The target was the chi subunit of DNA polymerase III from a gammaproteobacterium. Its site combined helical residues, including an exposed tryptophan, with loops carrying a phenylalanine, prolines and acidic side chains. All structures and outcomes here were computed; no binder was made or measured.

Target sequence: MTQIDFYILQAGAGQSRMDFAIRLTEKLYRDGRRVHLHAGDSAMLNALDSGLWQNRDISFIPHEIADAPLTDCPVTLGTGAFTGAEEVLVNLAENVPEFFSRMERVVEIIDTAAPDVAAGRDRYRYYRDRGYPLKNHSIPSSKPS

Starting minibinder: GMTLAEYERKMAEYEVARDETFARFRAEVAKGLGSEEERNLKRDLQAIAMLIYRLMKQWRAQQ

Backbone model:
Amino acid sequence: MTQIDFYILQAGAGQSRMDFAIRLTEKLYRDGRRVHLHAGDSAMLNALDSGLWQNRDISFIPHEIADAPLTDCPVTLGTGAFTGAEEVLVNLAENVPEFFSRMERVVEIIDTAAPDVAAGRDRYRYYRDRGYPLKNHSIPSSKPS
Amino acid sequence: GMTLAEYERKMAEYEVARDETFARFRAEVAKGLGSEEERNLKRDLQAIAMLIYRLMKQWRAQQ
């Protein structure tokens, strides 16, 4: 059953949903994981594309715009339907994409300071009401260092 | 199967190629021209990155 990981960006997190998604994708890529990033519109898709090519921290993350898994590229981006399954879906859209349940893991990101926080709570309830396993991660961590 | 020493040697070789090619790519992007060389370097970076990815997956599958 698909695992749902919510990353809650608290006040003082210092990064947007998009910046966090790019950093997480880099980590997943370095760990040898396959990732599909689902953008809400073409403007977001273009910003992700640019951010992945010129990532300040890492240099770049190889990727392709595609609507299905690619044999030769473990990171894909799209705005529409996705045919097939993948290891990790990173959802940056306002709504839960209908294909999410074919993924092993879905990453959701809520910025508590952003105007779209209510949509993020709606996505949380969507998964919770359907009995998907949920895990919440506070960013920065609520635990003292 | 591939030994740890063989894996590390190949990975280091690919990482050197990637870092050199990326430096050239960034220099080309800084010109702001959308040049053919920029597109060629992007293609080369993608190819090197896929070699690194495949090597890593092969190694992990053997463990």
């Amino acid at each position: 059953m698909t695992q749902i990981d919510f990353y809650i960006l608290q006040a003082g997190a210092g990064q947007s949903r998009m910046d966090f998604a790019i950093r997480l994708t880099e980590k997943l890529y370095r760990d040898g994981r396959r990732v599909h990033l689902h953008a809400g519109d073409s403007a977001m898709l273009n910003a992700l594309d640019s951010g992945l090519w010129q990532n300040r921290d890492i240099s770049f993350i190889p990727h392709e715009i595609a609507d299905a898994p690619l044999t030769d590229c473990p990171v894909t981006l799209g705005t529409g339907a996705f045919t097939g399954a993948e290891e990790v879906l990173v959802n940056l859209a306002e709504n839960v994409p209908e294909f999410f349940s074919r993924m092993e893991r879905v990453v959701e990101i809520i910025d508590t300071a952003a105007p779209d926080v209510a949509a993020g709570r709606d996505r949380y309830r969507y998964y919770r009401d359907r009995g998907y396993p949920l895990k919440n991660h506070s960013i920065p961590s609520s635990k003292p260092s | 199967g591939m030994t740890l020493a063989e894996y590390e040697r190949k990975m280091a070789e690919y990482e050197v190629a990637r870092d050199e090619t990326f430096a050239r790519f960034r220099a080309e992007v800084a010109k702001g021209l959308g040049s053919e060389e920029e597109r060629n370097l992007k293609r080369d970076l993608q190819a090197i990155a896929m070699l690194i990815y495949r090597l890593m997956k092969q190694w992990r599958a053997q463990q």

The binder presented two helices to the target's W53, F60, P62 and their neighbors. Each round mutated the reference, the best binder so far, and was compared with it.

## Round 1: F22L

The binder's F22, in helix 1, rested against target F60. F22L came out far ahead in the prediction and became the reference. Leucine kept that contact, and binder F25, R26 and V29 gained contacts with target Q54, R26 through a backbone hydrogen bond. Helix 2 lost some contacts, but the smaller side chain probably let helix 1 settle closer.

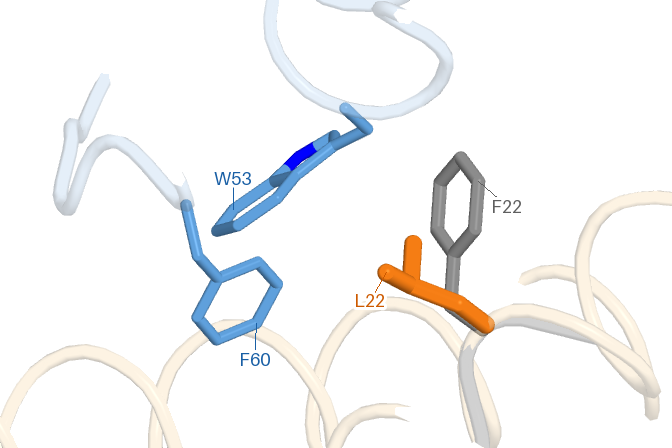
F22L near target W53 and F60, with the old binder laid onto the new pose; the old side chain is gray, the new one orange and target residues blue. Throughout, dashed lines are the polar contacts of just the one model drawn; the text goes by what most predictions agree on, which may be fewer bonds.

## Round 2: R18P

R18, in the binder's first helix, also leaned on target F60. R18P was predicted to destabilize the complex. Proline still touched F60, but binder L45 left that ring and binder R54 lost its salt bridge to target D72. Proline may have distorted the helix.

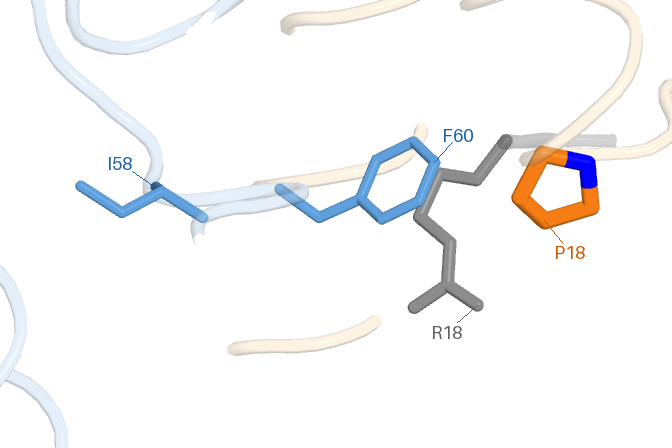
R18P with target I58 and F60.

## Round 3: L22F+Q58E

Binder L22 touched target F60, while Q58 in helix 2 had no regular partner. The pair came out behind in the prediction. Phenylalanine reached target W53 and F60, but helix 1 lost its contacts with target Q54, and E58 found no partner. This reversal of round 1 pointed to phenylalanine as the likely cause.

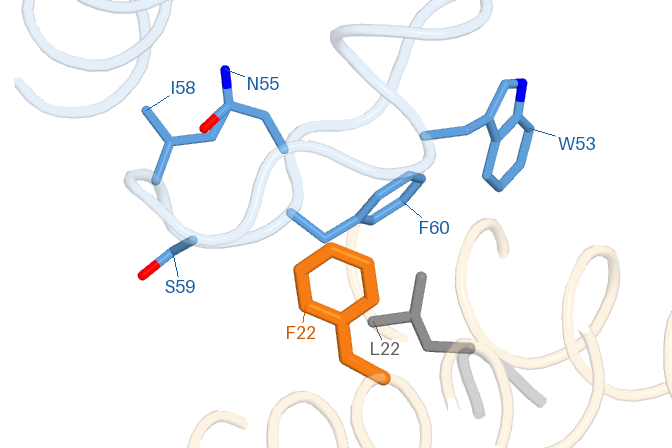
L22F beside target W53, N55, I58, S59 and F60.

## Round 4: M50V+M56W

In helix 2, M50 lay against target D72 and C73, and M56 grazed target Y29. The prediction put this variant far behind, with no reliable placement on the target. Valine may have lacked methionine's reach, or tryptophan may have been too bulky.

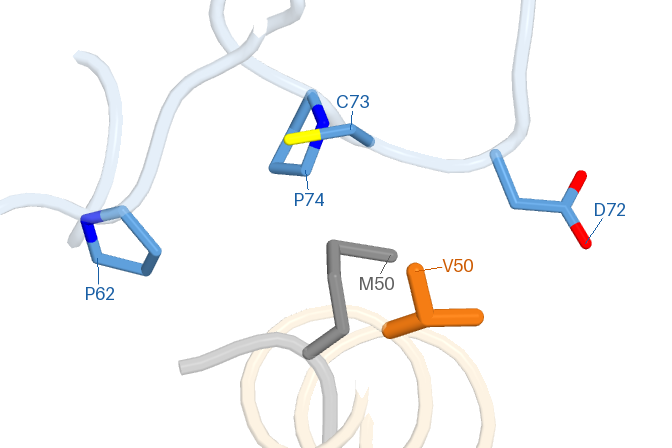
M50V with target P62, D72, C73 and P74.

## Round 5: K42E+M50F

Binder K42 formed a salt bridge with target D49 and lay along target W53; M50 met target D72 and C73. Together the mutations were predicted to destabilize the complex greatly. E42 lost the bridge, as expected for an acid facing another acid. F50 reached target W53, P62, E64 and C73, but binder R26 and V29 left target Q54, suggesting a shifted binder.

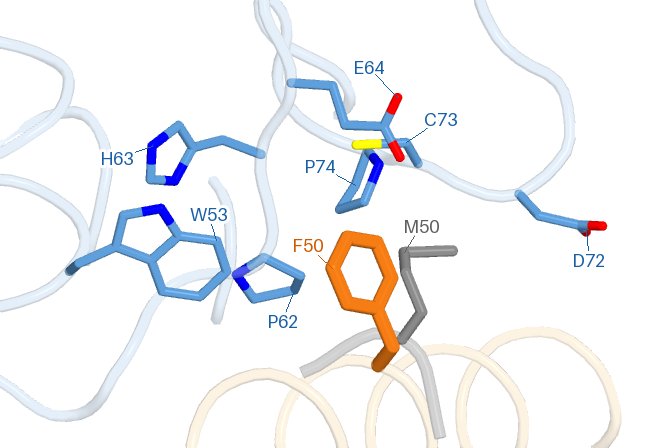
M50F among target W53, P62, H63, E64, D72, C73 and P74.

## Round 6: A49F+R54H

The binder's A49 nestled among target W53, F60 and P62, and its R54 paired with target D72. This combination came out far behind in the prediction and could not be placed with confidence. Phenylalanine probably overfilled a tight space, while the shorter, mostly neutral histidine would be a poor partner for aspartate.

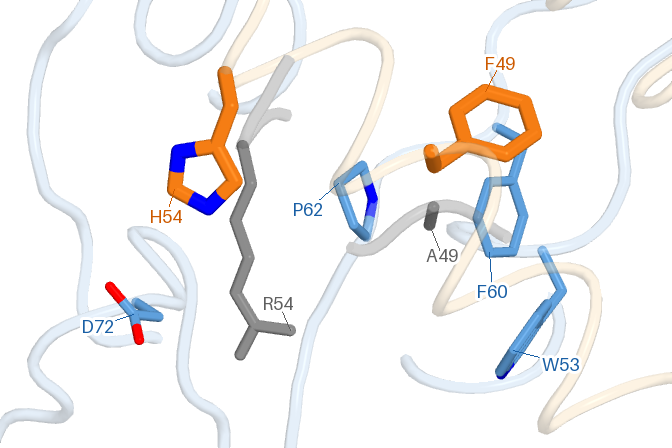
A49F and R54H with target W53, F60, P62 and D72.

## Round 7: R26H+A49V

R26 in helix 1 hydrogen-bonded to the backbone of target Q54, and A49 sat against target W53, F60 and P62. A large destabilization of the complex was predicted. H26 made no lasting contact, and V49 retained only P62. Even valine may have wedged helix 2 off the aromatics, though the lost hydrogen bond could also explain the result.

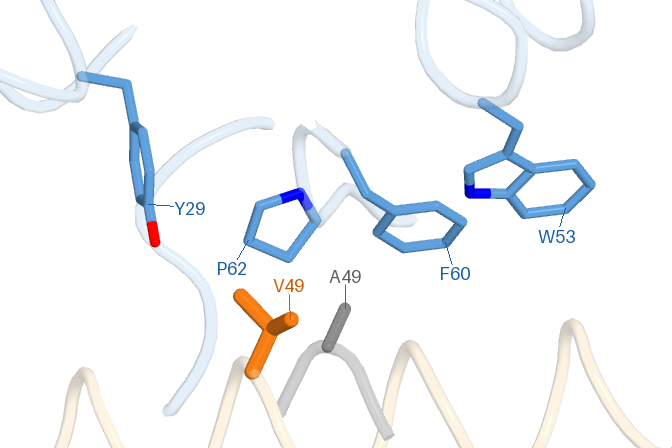
A49V near target Y29, W53, F60 and P62.

## Round 8: Q46F+R54L

On helix 2, Q46 touched target W53 and R54 bridged to target D72. The double mutant came out far behind in the prediction, its position uncertain. Leucine could not form the salt bridge, and phenylalanine added rigid bulk; either might have been responsible.

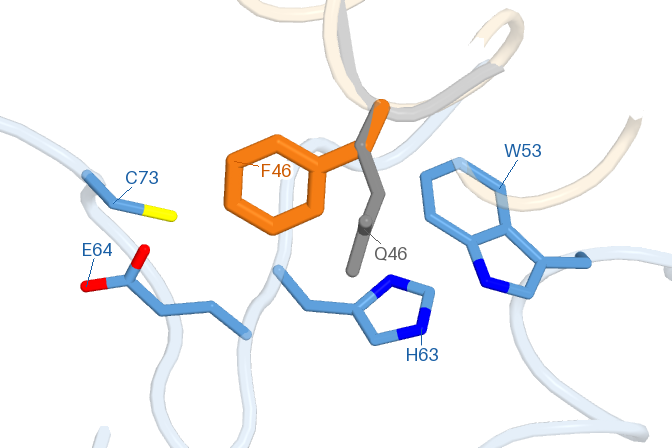
Q46F with target W53, H63, E64 and C73, the variant laid onto the earlier design's pose.

## Round 9: V29R+M50L

Binder V29 contacted target Q54, and M50 lay across target D72 and C73. These mutations were predicted to destabilize the complex severely, and no dependable binding geometry emerged. Arginine may have crowded helix 1, or branched leucine may have fitted less well than flexible methionine.

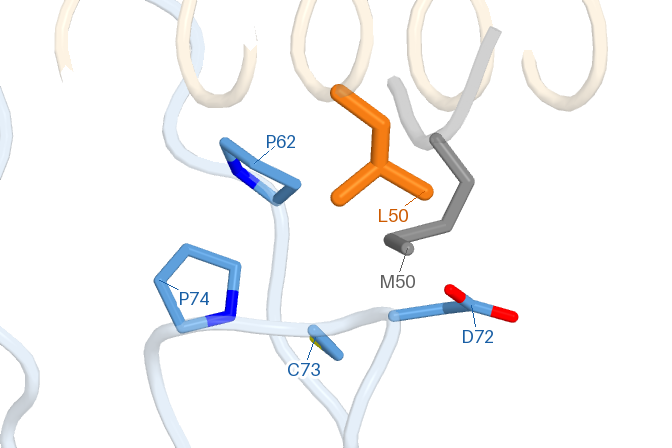
M50L beside target P62, D72, C73 and P74.

## Round 10: A23P+L45A

A23 in helix 1 made no consistent target contact, whereas L45 in helix 2 covered target W53 and F60. The pair came out ahead in the prediction, and both were carried forward. A45 still touched both rings, and P23 stayed off the target. Binder R26 moved its hydrogen bond to the backbone of target W53, while binder Q46 reached target P62 and hydrogen-bonded to E64. Alanine may have allowed a closer approach, or proline may have reshaped helix 1.

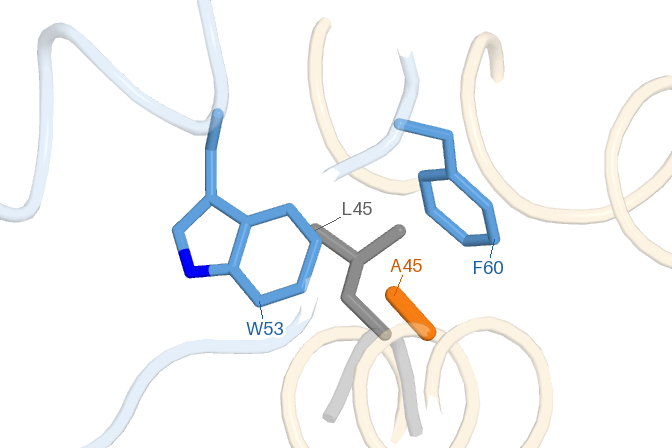
L45A against target W53 and F60.

## Round 11: R26I

Binder R26 now bonded to the backbone of target W53 and touched target Q54 and R56, the latter also positively charged. R26I came out far behind in the prediction, without a trustworthy pose. Isoleucine's side chain cannot donate a hydrogen bond, and that loss apparently outweighed any relief of charge repulsion.

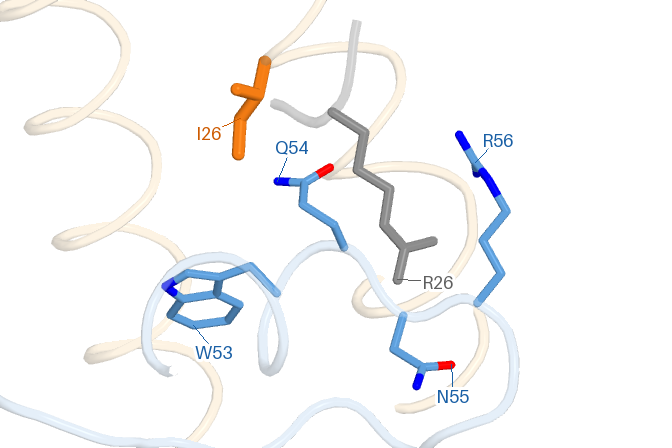
R26I near target W53, Q54, N55 and R56, the variant laid onto the earlier design's pose.

## Round 12: R18Y+M50R

Binder R18 rested on target F60, and M50 spanned target P62, D72 and C73. The variant was predicted to destabilize the complex substantially. Y18 hydrogen-bonded to the backbone of target S59 and R50 formed a salt bridge with target E64, but methionine's contacts vanished and binder L22 and A45 left F60. The new polar bonds seemingly could not repay the lost packing.

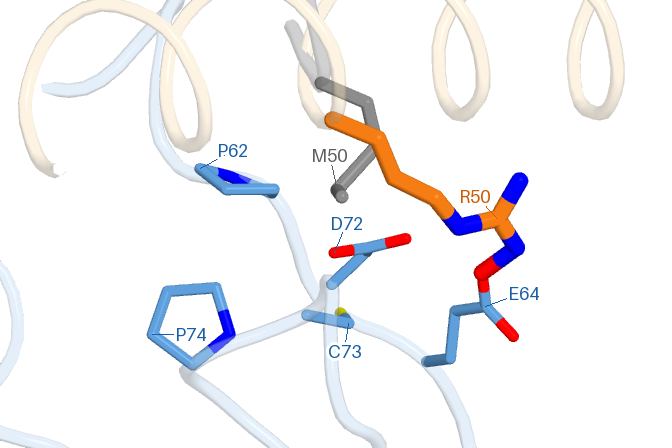
M50R with target P62, E64, D72, C73 and P74.

## Round 13: Y53L

The binder's Y53, in helix 2, lay against target Y29, P62 and P74. Y53L came out far behind in the prediction, leaving no convincing arrangement of the complex. Aromatic faces stack well on prolines, and leucine was probably too small to span the three residues.

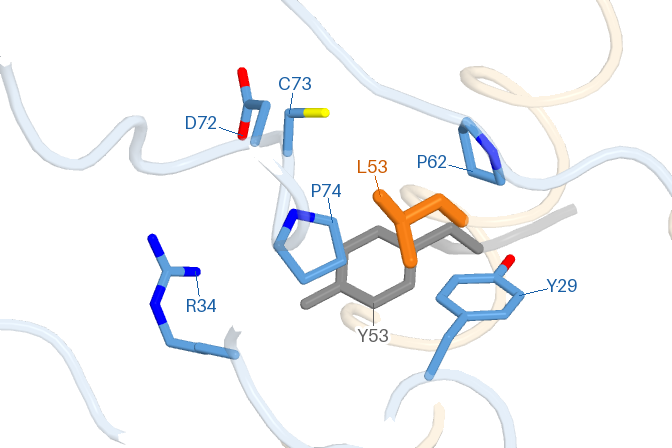
Y53L among target Y29, R34, P62, D72, C73 and P74.

## Round 14: F25L+G34N

F25 in helix 1 touched target W53, while G34 in the binder's loop had no persistent partner. The two mutations were predicted to stabilize the complex and joined the reference. L25 kept the W53 contact, binder K42 regained its own, and binder Q46 met target H63 while losing its hydrogen bond to E64. Leucine may have fitted better beside the tryptophan, though N34, still off the target, could have acted through the loop.

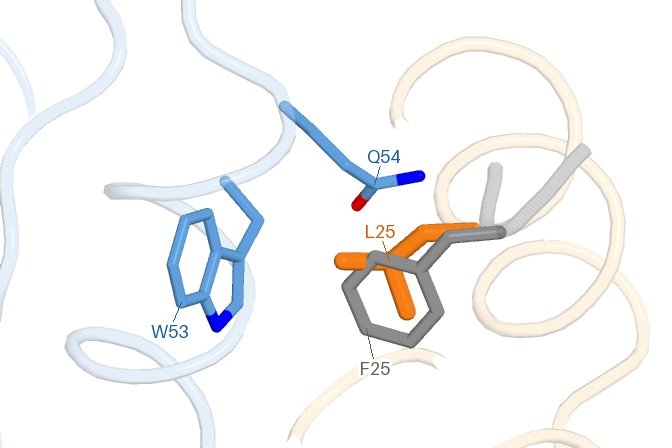
F25L next to target W53 and Q54.

## Round 15: L22E+R26I

Binder L22 contacted target F60, and R26 hydrogen-bonded to the backbones of target W53 and N55 while touching Q54. In the prediction, the pair came out far behind. I26 kept only the Q54 contact, and E22 put a charge against F60, which binder I52 no longer touched. Given round 11, losing arginine may have been enough.

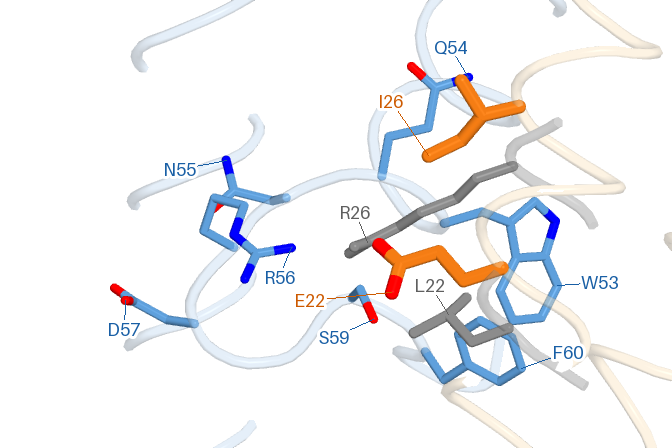
R26I and L22E with target W53, Q54, N55, R56, D57, S59 and F60.

## Round 16: R26I+Q58E

Binder R26 held the same two backbone hydrogen bonds, and Q58 had no stable target contact. The mutations were predicted to destabilize the complex sharply, and the binder's placement became unreliable. Losing those bonds was again the likelier cause, although Q58E was never tried alone.

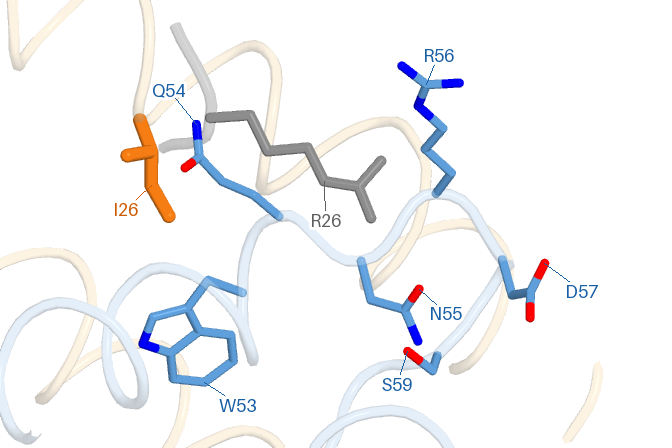
R26I with target W53, Q54, N55, R56, D57 and S59, the variant laid onto the earlier design's pose.

## What the target wants

The best design came from round 14 and carried F22L+A23P+F25L+G34N+L45A. It came out far ahead of the start in the prediction, with a confidently modelled interface.

Final minibinder: GMTLAEYERKMAEYEVARDETLPRLRAEVAKGLNSEEERNLKRDAQAIAMLIYRLMKQWRAQQ

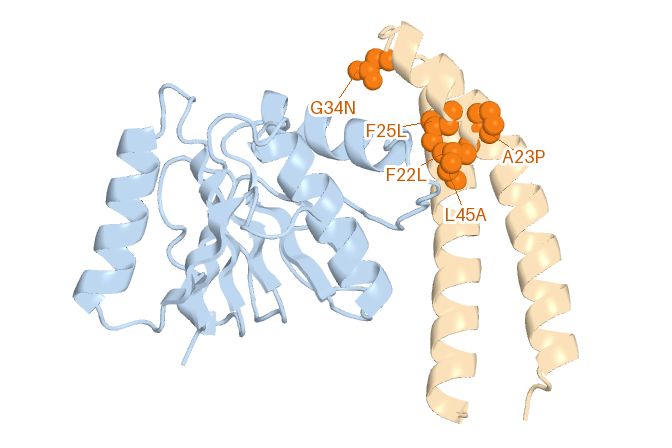
The final complex, with the target pale blue, the binder pale orange and side chains that differ from the start as orange spheres.

The predictions favor compact nonpolar side chains around the target's W53 and F60: leucine at binder positions 22 and 25 and alanine at 45 and 49, with I48 and I52 also covering F60. Of these, only L22 was tested alone.

Around that core, they favor binder R26 for hydrogen bonds to the target's backbone and the aromatic Y53 against target Y29, P62 and P74. Evidence from paired mutations also supports keeping flexible M50 over target P62, D72 and C73, and the basic K42 and R54 opposite target D49 and D72.

The predictions argue against proline at binder position 18 and aliphatic replacements at 26 or 53, and less directly against extra bulk at 49 or acids at 22 and 42. New contacts were not enough when existing ones were lost around the two target aromatics.